# Residue replacements in a minibinder against a putative NUDIX hydrolase

The target is a putative NUDIX hydrolase from Cytophagales.

Target sequence: MEQFIDALRKRLQEPLPGIQAQARMTPELDRDVRFKIKARPDARRGSVLLLLYPQGGSFWFPLMQRPTYEGHHSGQVSLPGGKSEPGDPDRIYTALRETQEEMGIPMEQVQVLGTLSELYIPPSNFVVLPVIGYLPVQPLFVPDPLEVEQVLEVPLKDLLEENLIKFTDAPPGARFRIQTPYYPLQERVVWGATAMMLSEFIMVVEEVQQQLPLP

Starting binder sequence: NRLEEMVAAMFDFLFGALKDHEEHFKELMMLVYDYAESIMLARGEDEANEVRRNLLEEMQELLDSFEEYMRQ

Modelled complex:
């Protein structure tokens, strides 16, 4: 386990796949156009955490389902995280603080391995920085019911399944019919920005795995 | 509510106006795609209305860009 974490930490210091990976989980209709939309100067900034931890001799990470506004969007999930606050020294701190608030993970116990590429979400006017962390022990989740409807624990190996990417024209909560790529994880349809960030993580893990097999 | 109705009306207008203009139509569809996720992640009515206002601004900018394109 520690050899893989060390290799992953090293890989995250090298150039990242970026838009190449993010585009795999962007609808075919609009891949080039999506990434032409630039963040406005007043865009809000924040971060999410992909937290690796050991369970049963393998790596896992949590996703979460947020409580829905008016019951919309059942079945869509996100990584823990949120917007930066004035007291945050950087967005790595933001990711750790939000994860502690949402899931009860002591931020001081998390080893930061690195970050992935930023992602701009135009209707939110929000730039998100994905942070990759490692907790060397299996966590006890204490979800905040105001922030988290359900914690979904995902085996890292599920991201590496052949033919993982599926398509739907009616993703959960959407009022449009656009052929949408998604990951089927823990019986949920994971799409949108979360899927785009996971796509980049998958490419990074696949490169590390070529040289060092997962435990 | 009213902003949600305004978004729907602006989308319907742009869908009709842009359906034969591939590049502008693609931009509209991605705005709607990203909107669906953003509204899902909004925490309460105030955040949802902020997302709706941002989308209306983006759709207005798209319309302005299209009108400029058509003048050429």
């Amino acid at each position: 386990m520690e050899q893989f974490i060390d290799a992953l930490r090293k890989r995250l210091q090298e150039p990242l796949p970026g838009i190449q990976a993010q585009a795999r989980m962007t609808p075919e209709l609009d891949r080039d156009v999506r990434f032409k939309i630039k963040a406005r100067p007043d865009a809000r900034r924040g971060s999410v955490l992909l937290l690796l931890y050991p369970q049963g001799g393998s790596f896992w990470f949590p996703l979460m389902q947020r409580p829905t506004y008016e019951g919309h969007h059942s079945g869509q999930v996100s990584l823990p995280g949120g917007k930066s606050e004035p007291g945050d020294p950087d967005r790595i701190y933001t990711a750790l603080r939000e994860t502690q608030e949402e899931m009860g993970i002591p931020m001081e116990q998390v080893q930061v391995l690195g970050t992935l590429s930023e992602l701009y979400i135009p209707p939110s006017n929000f730039v998100v920085l994905p942070v990759i962390g490692y907790l060397p022990v299996q966590p006890l989740f204490v979800p905040d019911p105001l922030e988290v409807e359900q914690v979904l624990e995902v085996p890292l190996k599920d991201l590496l399944e052949e033919n993982l990417i599926k398509f739907t024209d009616a993703p959960p909560g959407a009022r449009f019919r656009i052929q949408t790529p998604y990951y089927p994880l823990q019986e949920r349809v994971v799409w949108g920005a979360t899927a785009m960030m996971l796509s980049e993580f998958i490419m990074v893990v696949e490169e590390v795995q070529q040289q060092l097999p997962l435990p | 509510n009213r902003l949600e109705e305004m978004v729907a009306a602006m989308f319907d207008f742009l869908f009709g106006a842009l359906k034969d203009h591939e590049e502008h139509f693609k931009e509209l569809m991605m705005l709607v795609y990203d909107y669906a996720e953003s509204i899902m992640l909004a925490r309460g009515e105030d955040e949802a209305n902020e997302v709706r206002r941002n989308l209306l601004e983006e759709m207005q900018e798209l319309l302005d860009s299209f009108e400029e394109y058509m003048r050429q």

All structures and changes in binding are computed, not measured.

## Trial 1

The bottom line on Val32 to Ala, Met40 to Ala and Glu58 to Leu is poorer predicted binding. In the starting binder, Val32 rests against target Phe176, Met40 touches target Gln76, and Glu58 forms a salt bridge with target Arg40. The variant cannot be placed reliably, so its contacts are unknown and no single replacement can be blamed. The starting design remains the current lead.

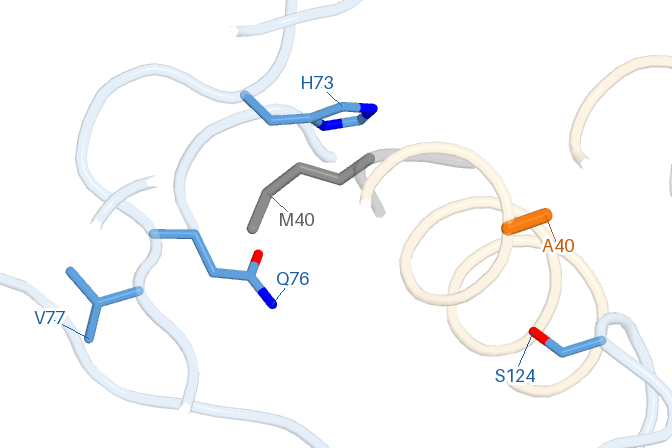
Met40 to Ala, overlaid on the earlier pose near target His73, Gln76, Val77 and Ser124, with the old side chain gray, the new one orange and target residues blue. Each close-up shows one of several predicted models, with close polar atoms joined by dashes; only those that persist from model to model count as bonds in the text.

## Trial 2

The variant with Glu37 to Asn and Met40 to Asp is predicted to be a far stronger binder than the current lead. Asn37 stays against target Trp191 and Gly192 and keeps a hydrogen bond to the backbone of target Ala193, but loses one to target Gln76. Asp40 now bonds to that glutamine through its own backbone and also reaches target Trp191. Elsewhere, binder Phe11 and Phe15 meet target Phe176, and binder Asp12 takes over from Glu4 in pairing with target Arg175. A shorter, neutral residue may suit position 37, though the two effects are not separated. Both replacements are carried forward.

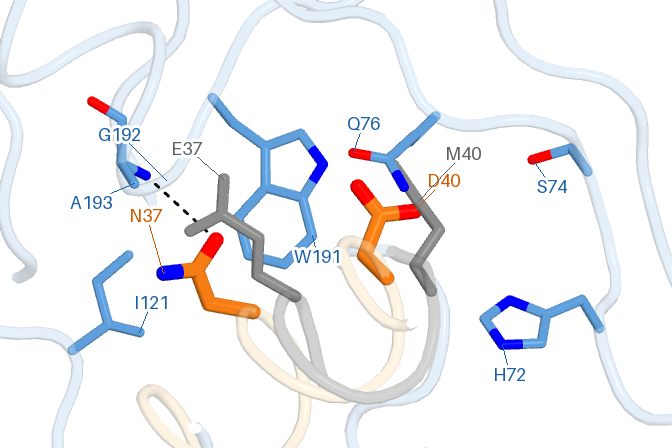
Glu37 to Asn and Met40 to Asp, with target Gln76, Trp191, Gly192 and Ala193.

## Trial 3

According to the prediction, Phe11 to Ile and Glu50 to Arg make the binder much worse at holding the target. Ile11 lacks the contacts that phenylalanine makes with target Arg175 and Phe176, and binder Asp12 and Phe15 also lose interactions with that loop. At binder position 50, a salt bridge to target Arg44 gives way to two neighboring positive charges. Lost packing and repulsion could both contribute, and neither replacement is kept.

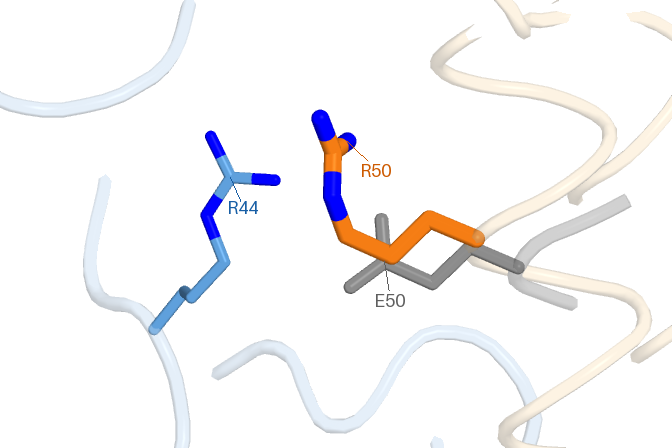
Glu50 to Arg, beside target Arg44.

## Trial 4

For Asp34 to Leu, the computed result is far poorer binding. Leucine still touches target Pro122 and Pro123, but can only lie against target Arg34, where aspartate forms a salt bridge. Nonpolar contact appears to be a poor substitute for this charge pair, and the current lead keeps Asp34.

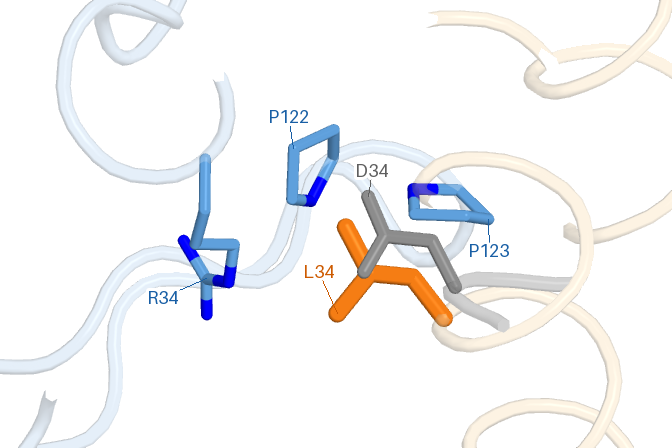
Asp34 to Leu, with target Arg34, Pro122 and Pro123.

## Trial 5

The variant combining Phe11 to Tyr, Phe15 to Ile and Asp34 to Tyr is modelled as a much weaker binder than the current lead. Both original phenylalanines contact target Phe176, while binder Asp34 pairs with target Arg34. No trustworthy arrangement emerges for the new complex. Removing the negative charge is a plausible cause, as in trial 4, but the other replacements may add to it. All three are dropped.

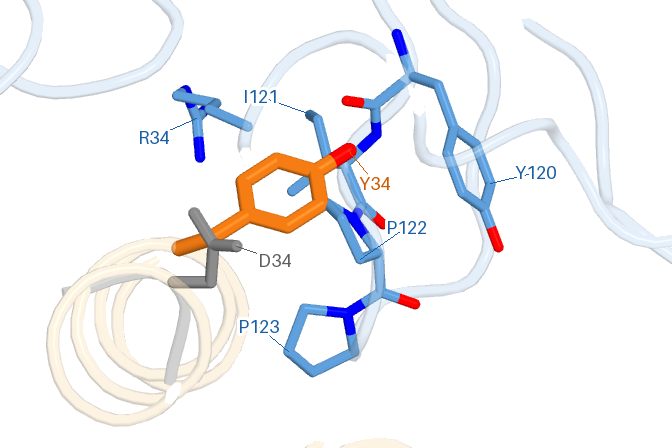
Asp34 to Tyr, superimposed on the earlier pose near target Arg34 and Tyr120 through Pro123.

## Trial 6

In the prediction, Asp34 to Phe leaves the binder far less able to hold the target. The ring contacts target Arg34, Pro122, Pro123 and Met196, but the salt bridge disappears and binder Ser38 loses contacts with target Pro123 and Ser124. Together with the leucine result, this suggests that a small acidic side chain is worth more here than added hydrophobic surface. The current lead is unchanged.

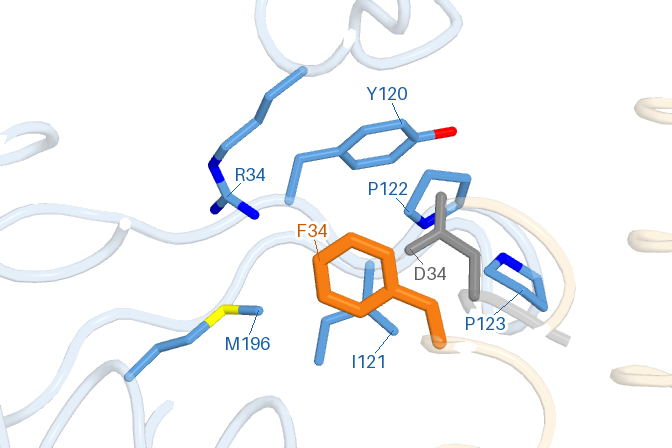
Asp34 to Phe, among target Arg34, Pro122, Pro123 and Met196.

## Trial 7

The net effect of Phe11 to Gln, Asp40 to Met and Leu55 to Met is improved predicted binding. Gln11 preserves the contacts with target Arg175 and Phe176, so an aromatic ring seems unnecessary there. The restored Met40 touches target Gln76 and Pro172, giving up the backbone hydrogen bond and the contact with target Trp191. Met55, like leucine, sits against target Pro123. These modest shifts do not identify the source of the gain. All three replacements enter the current lead.

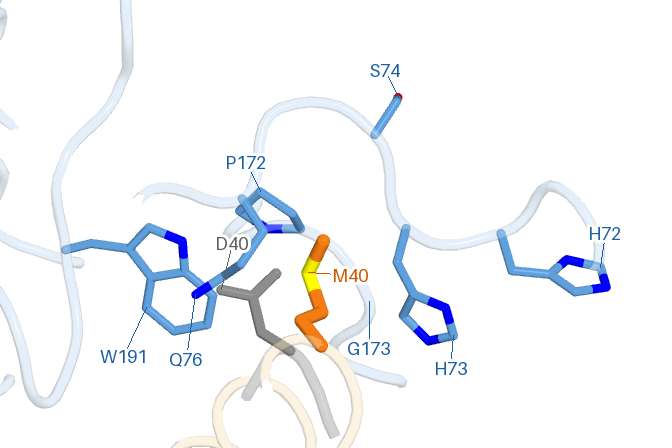
Asp40 to Met, with target Ser74, Gln76, Pro172 and Trp191.

## Trial 8

With Tyr33 to Arg, Met40 to Ser and Glu58 to Asp, the variant is expected to bind far more weakly than the current lead. Binder Tyr33 nestles among target Pro27, Ile178, Thr180 and Trp191 and hydrogen bonds to the backbone of target Gly192. Arginine instead pairs with target Asp30 and touches target Phe176 and Ile178. Ser40 exchanges target Gln76 and Pro172 for His73, Gly173 and Arg175, while Asp58 keeps the bridge to target Arg40 but leaves target Pro122. Losing the tyrosine's broad contact may be costly, although it is not tested alone. None is retained.

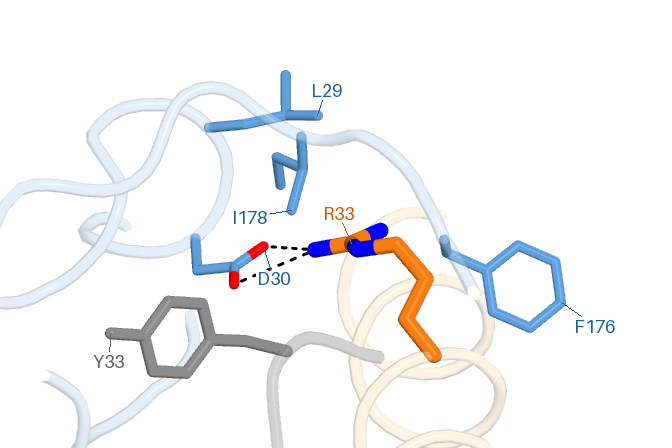
Tyr33 to Arg, with the old binder overlaid on the new pose beside target Leu29, Asp30, Phe176 and Ile178.

## Trial 9

By the calculation, Glu27 to Asp and Glu58 to Lys greatly loosen the binder's hold on the target. Asp27 maintains the contact with target Val33. Lys58 remains against target Pro122 but cannot form the salt bridge with target Arg40. A positive charge may be unwelcome near that arginine, though a cost from shortening binder residue 27 cannot be excluded. The current lead stands.

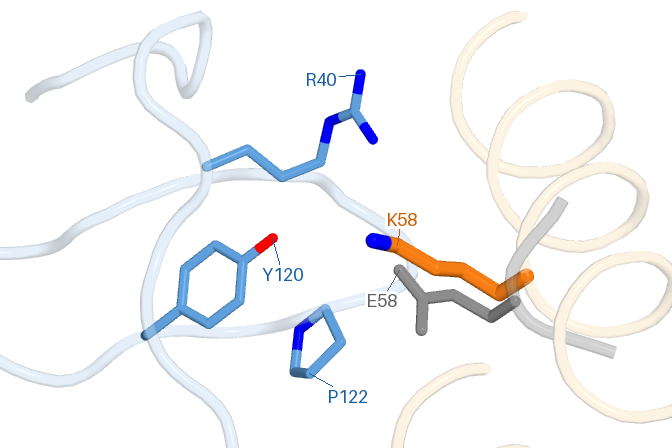
Glu58 to Lys, with target Arg40, Tyr120 and Pro122.

## Trial 10

The bottom line on Glu57 to Ala is that predicted binding is essentially unaffected. In this model the glutamate only grazes target Arg40, and alanine makes no consistent target contact. The side chain therefore seems to contribute little, and the replacement is not carried forward.

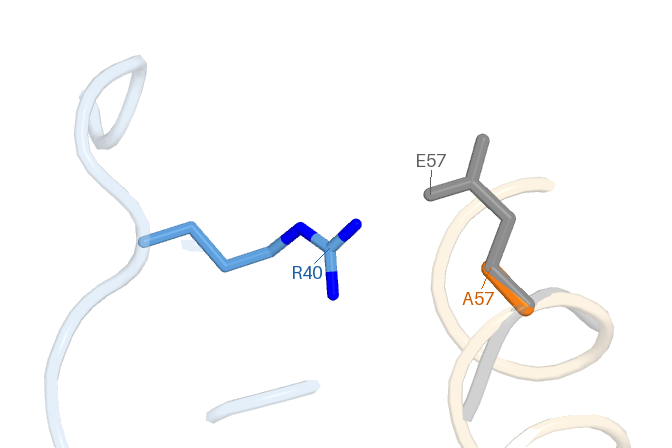
Glu57 to Ala, near target Arg40.

## Trial 11

The variant carrying Ser38 to Val and Ala42 to Phe is computed to be a much weaker binder than the current lead. Binder Ser38 hydrogen bonds to target Ser124, whereas Ala42, in a binder loop, has no regular partner on the target. The variant's placement is too uncertain to assign contacts. Loss of the hydroxyl and crowding by the new ring are both possible explanations, and the pair is set aside.

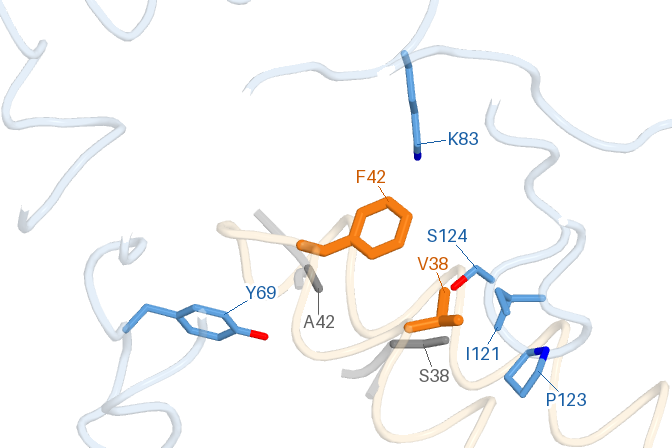
Ser38 to Val and Ala42 to Phe, overlaid on the earlier pose with target Tyr69, Lys83, Pro123 and Ser124.

## Trial 12

According to the prediction, Glu58 to Leu makes the binder better at holding the target. Leucine gives up the salt bridge with target Arg40, keeps target Pro122 and gains target Pro123, which binder Met55 no longer touches. Nonpolar contact with both proline rings appears to outweigh the lost charge pair. The same replacement is part of the poorer variant in trial 1, suggesting that the accompanying alanines or the earlier sequence account for that result. Leu58 joins the current lead.

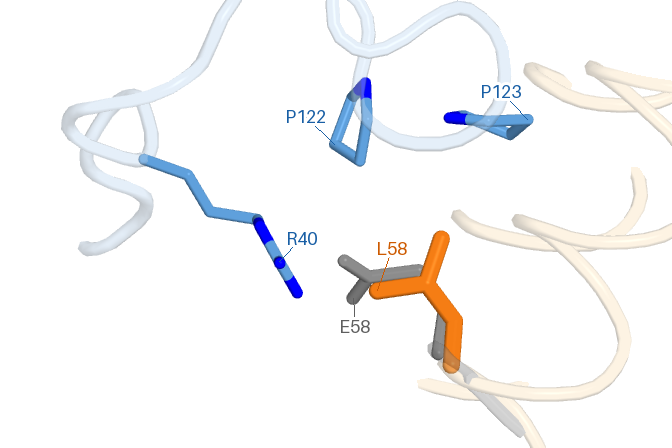
Glu58 to Leu, with target Arg40, Pro122 and Pro123.

## Trial 13

For Lys26 to Tyr, the upshot is about the same predicted binding. Lysine touches target Leu29 and pairs with target Asp32, while tyrosine lies against target Leu29 and Asp30. The ring's packing may offset the missing salt bridge, or the position may matter little. The current lead keeps Lys26.

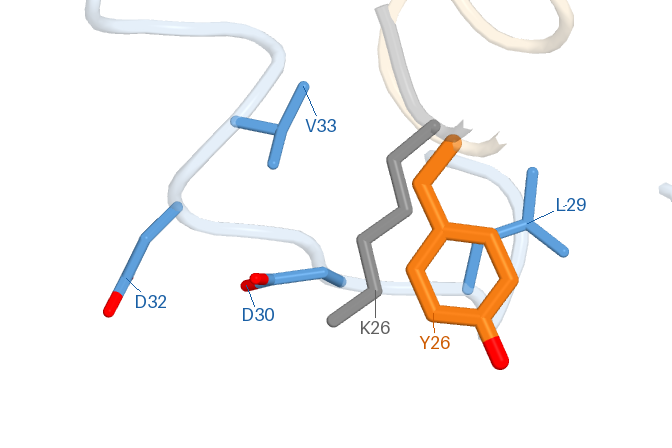
Lys26 to Tyr, beside target Leu29, Asp30, Asp32 and Val33.

## Trial 14

The Ala8 to Ser variant is scarcely different from the current lead in modelled binding. Serine keeps the contact with target Arg175 and adds a hydrogen bond to it. That bond may bring little because both groups could otherwise bond to water. Ala8 is retained.

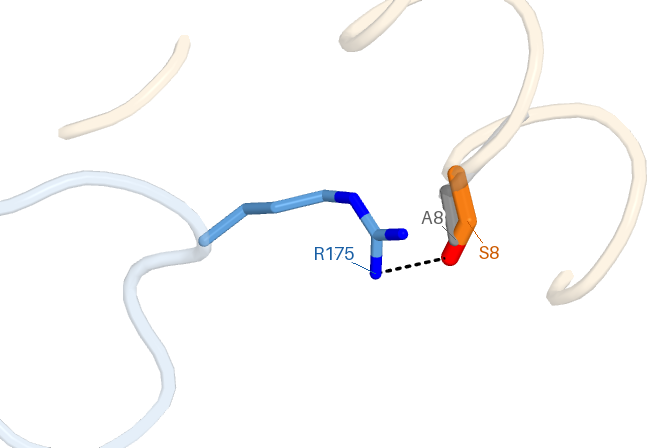
Ala8 to Ser, next to target Arg175.

## Trial 15

As predicted, the effect of Phe15 to Tyr and Glu27 to Val is to make the binder far worse at holding the target. In the current lead, Phe15 meets target Phe176 and Glu27 rests on target Val33. The variant yields no dependable model of the complex, so contacts cannot explain the decline or assign it to either position. Neither replacement is kept.

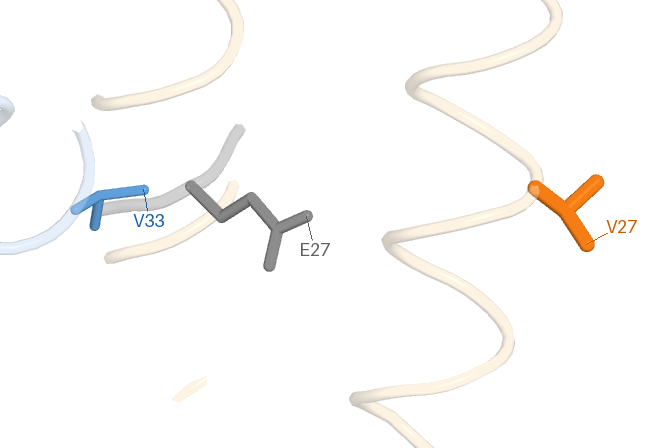
Glu27 to Val, superimposed on the earlier pose beside target Val33.

## The best design and what the predictions favor

The best design overall comes from trial 12. It differs from the start by Phe11 to Gln, Glu37 to Asn, Leu55 to Met and Glu58 to Leu. Its predicted binding is far better than that of the start, and its interface is modelled with confidence.

Final binder sequence: NRLEEMVAAMQDFLFGALKDHEEHFKELMMLVYDYANSIMLARGEDEANEVRRNMLELMQELLDSFEEYMRQ

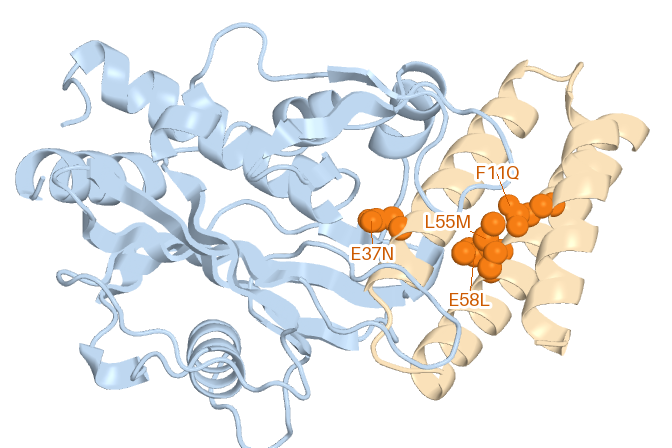
The whole final complex, with the target pale blue, the binder pale orange and side chains that differ from the start as orange spheres.

The predictions favor an interface centered on the binder's second helix. The clearest preference is for acidic Asp34 opposite target Arg34. Nearby, the best design places aromatic Tyr33 and neutral, polar Asn37 against target Trp191 and Gly192, small Ser38 within hydrogen bonding reach of target Ser124, and Met40 against target Gln76. These four positions are tested only in combinations.

On the third helix, the predictions favor nonpolar Leu58 against target Pro122 and Pro123. On the first, Gln11, acidic Asp12 and aromatic Phe15 engage the target loop bearing Arg175 and Phe176. Binder Arg43 pairs with target Glu98, Glu102 and Glu147, although no trial tests its importance. The replacements tried at binder positions 8, 26 and 57 make little difference.

The predictions most directly disfavor a bulky, uncharged residue at binder position 34. With less certainty, they argue against positive charges at binder positions 33, 50 and 58, isoleucine at 11, replacing Phe15, and added bulk at 38 and 42.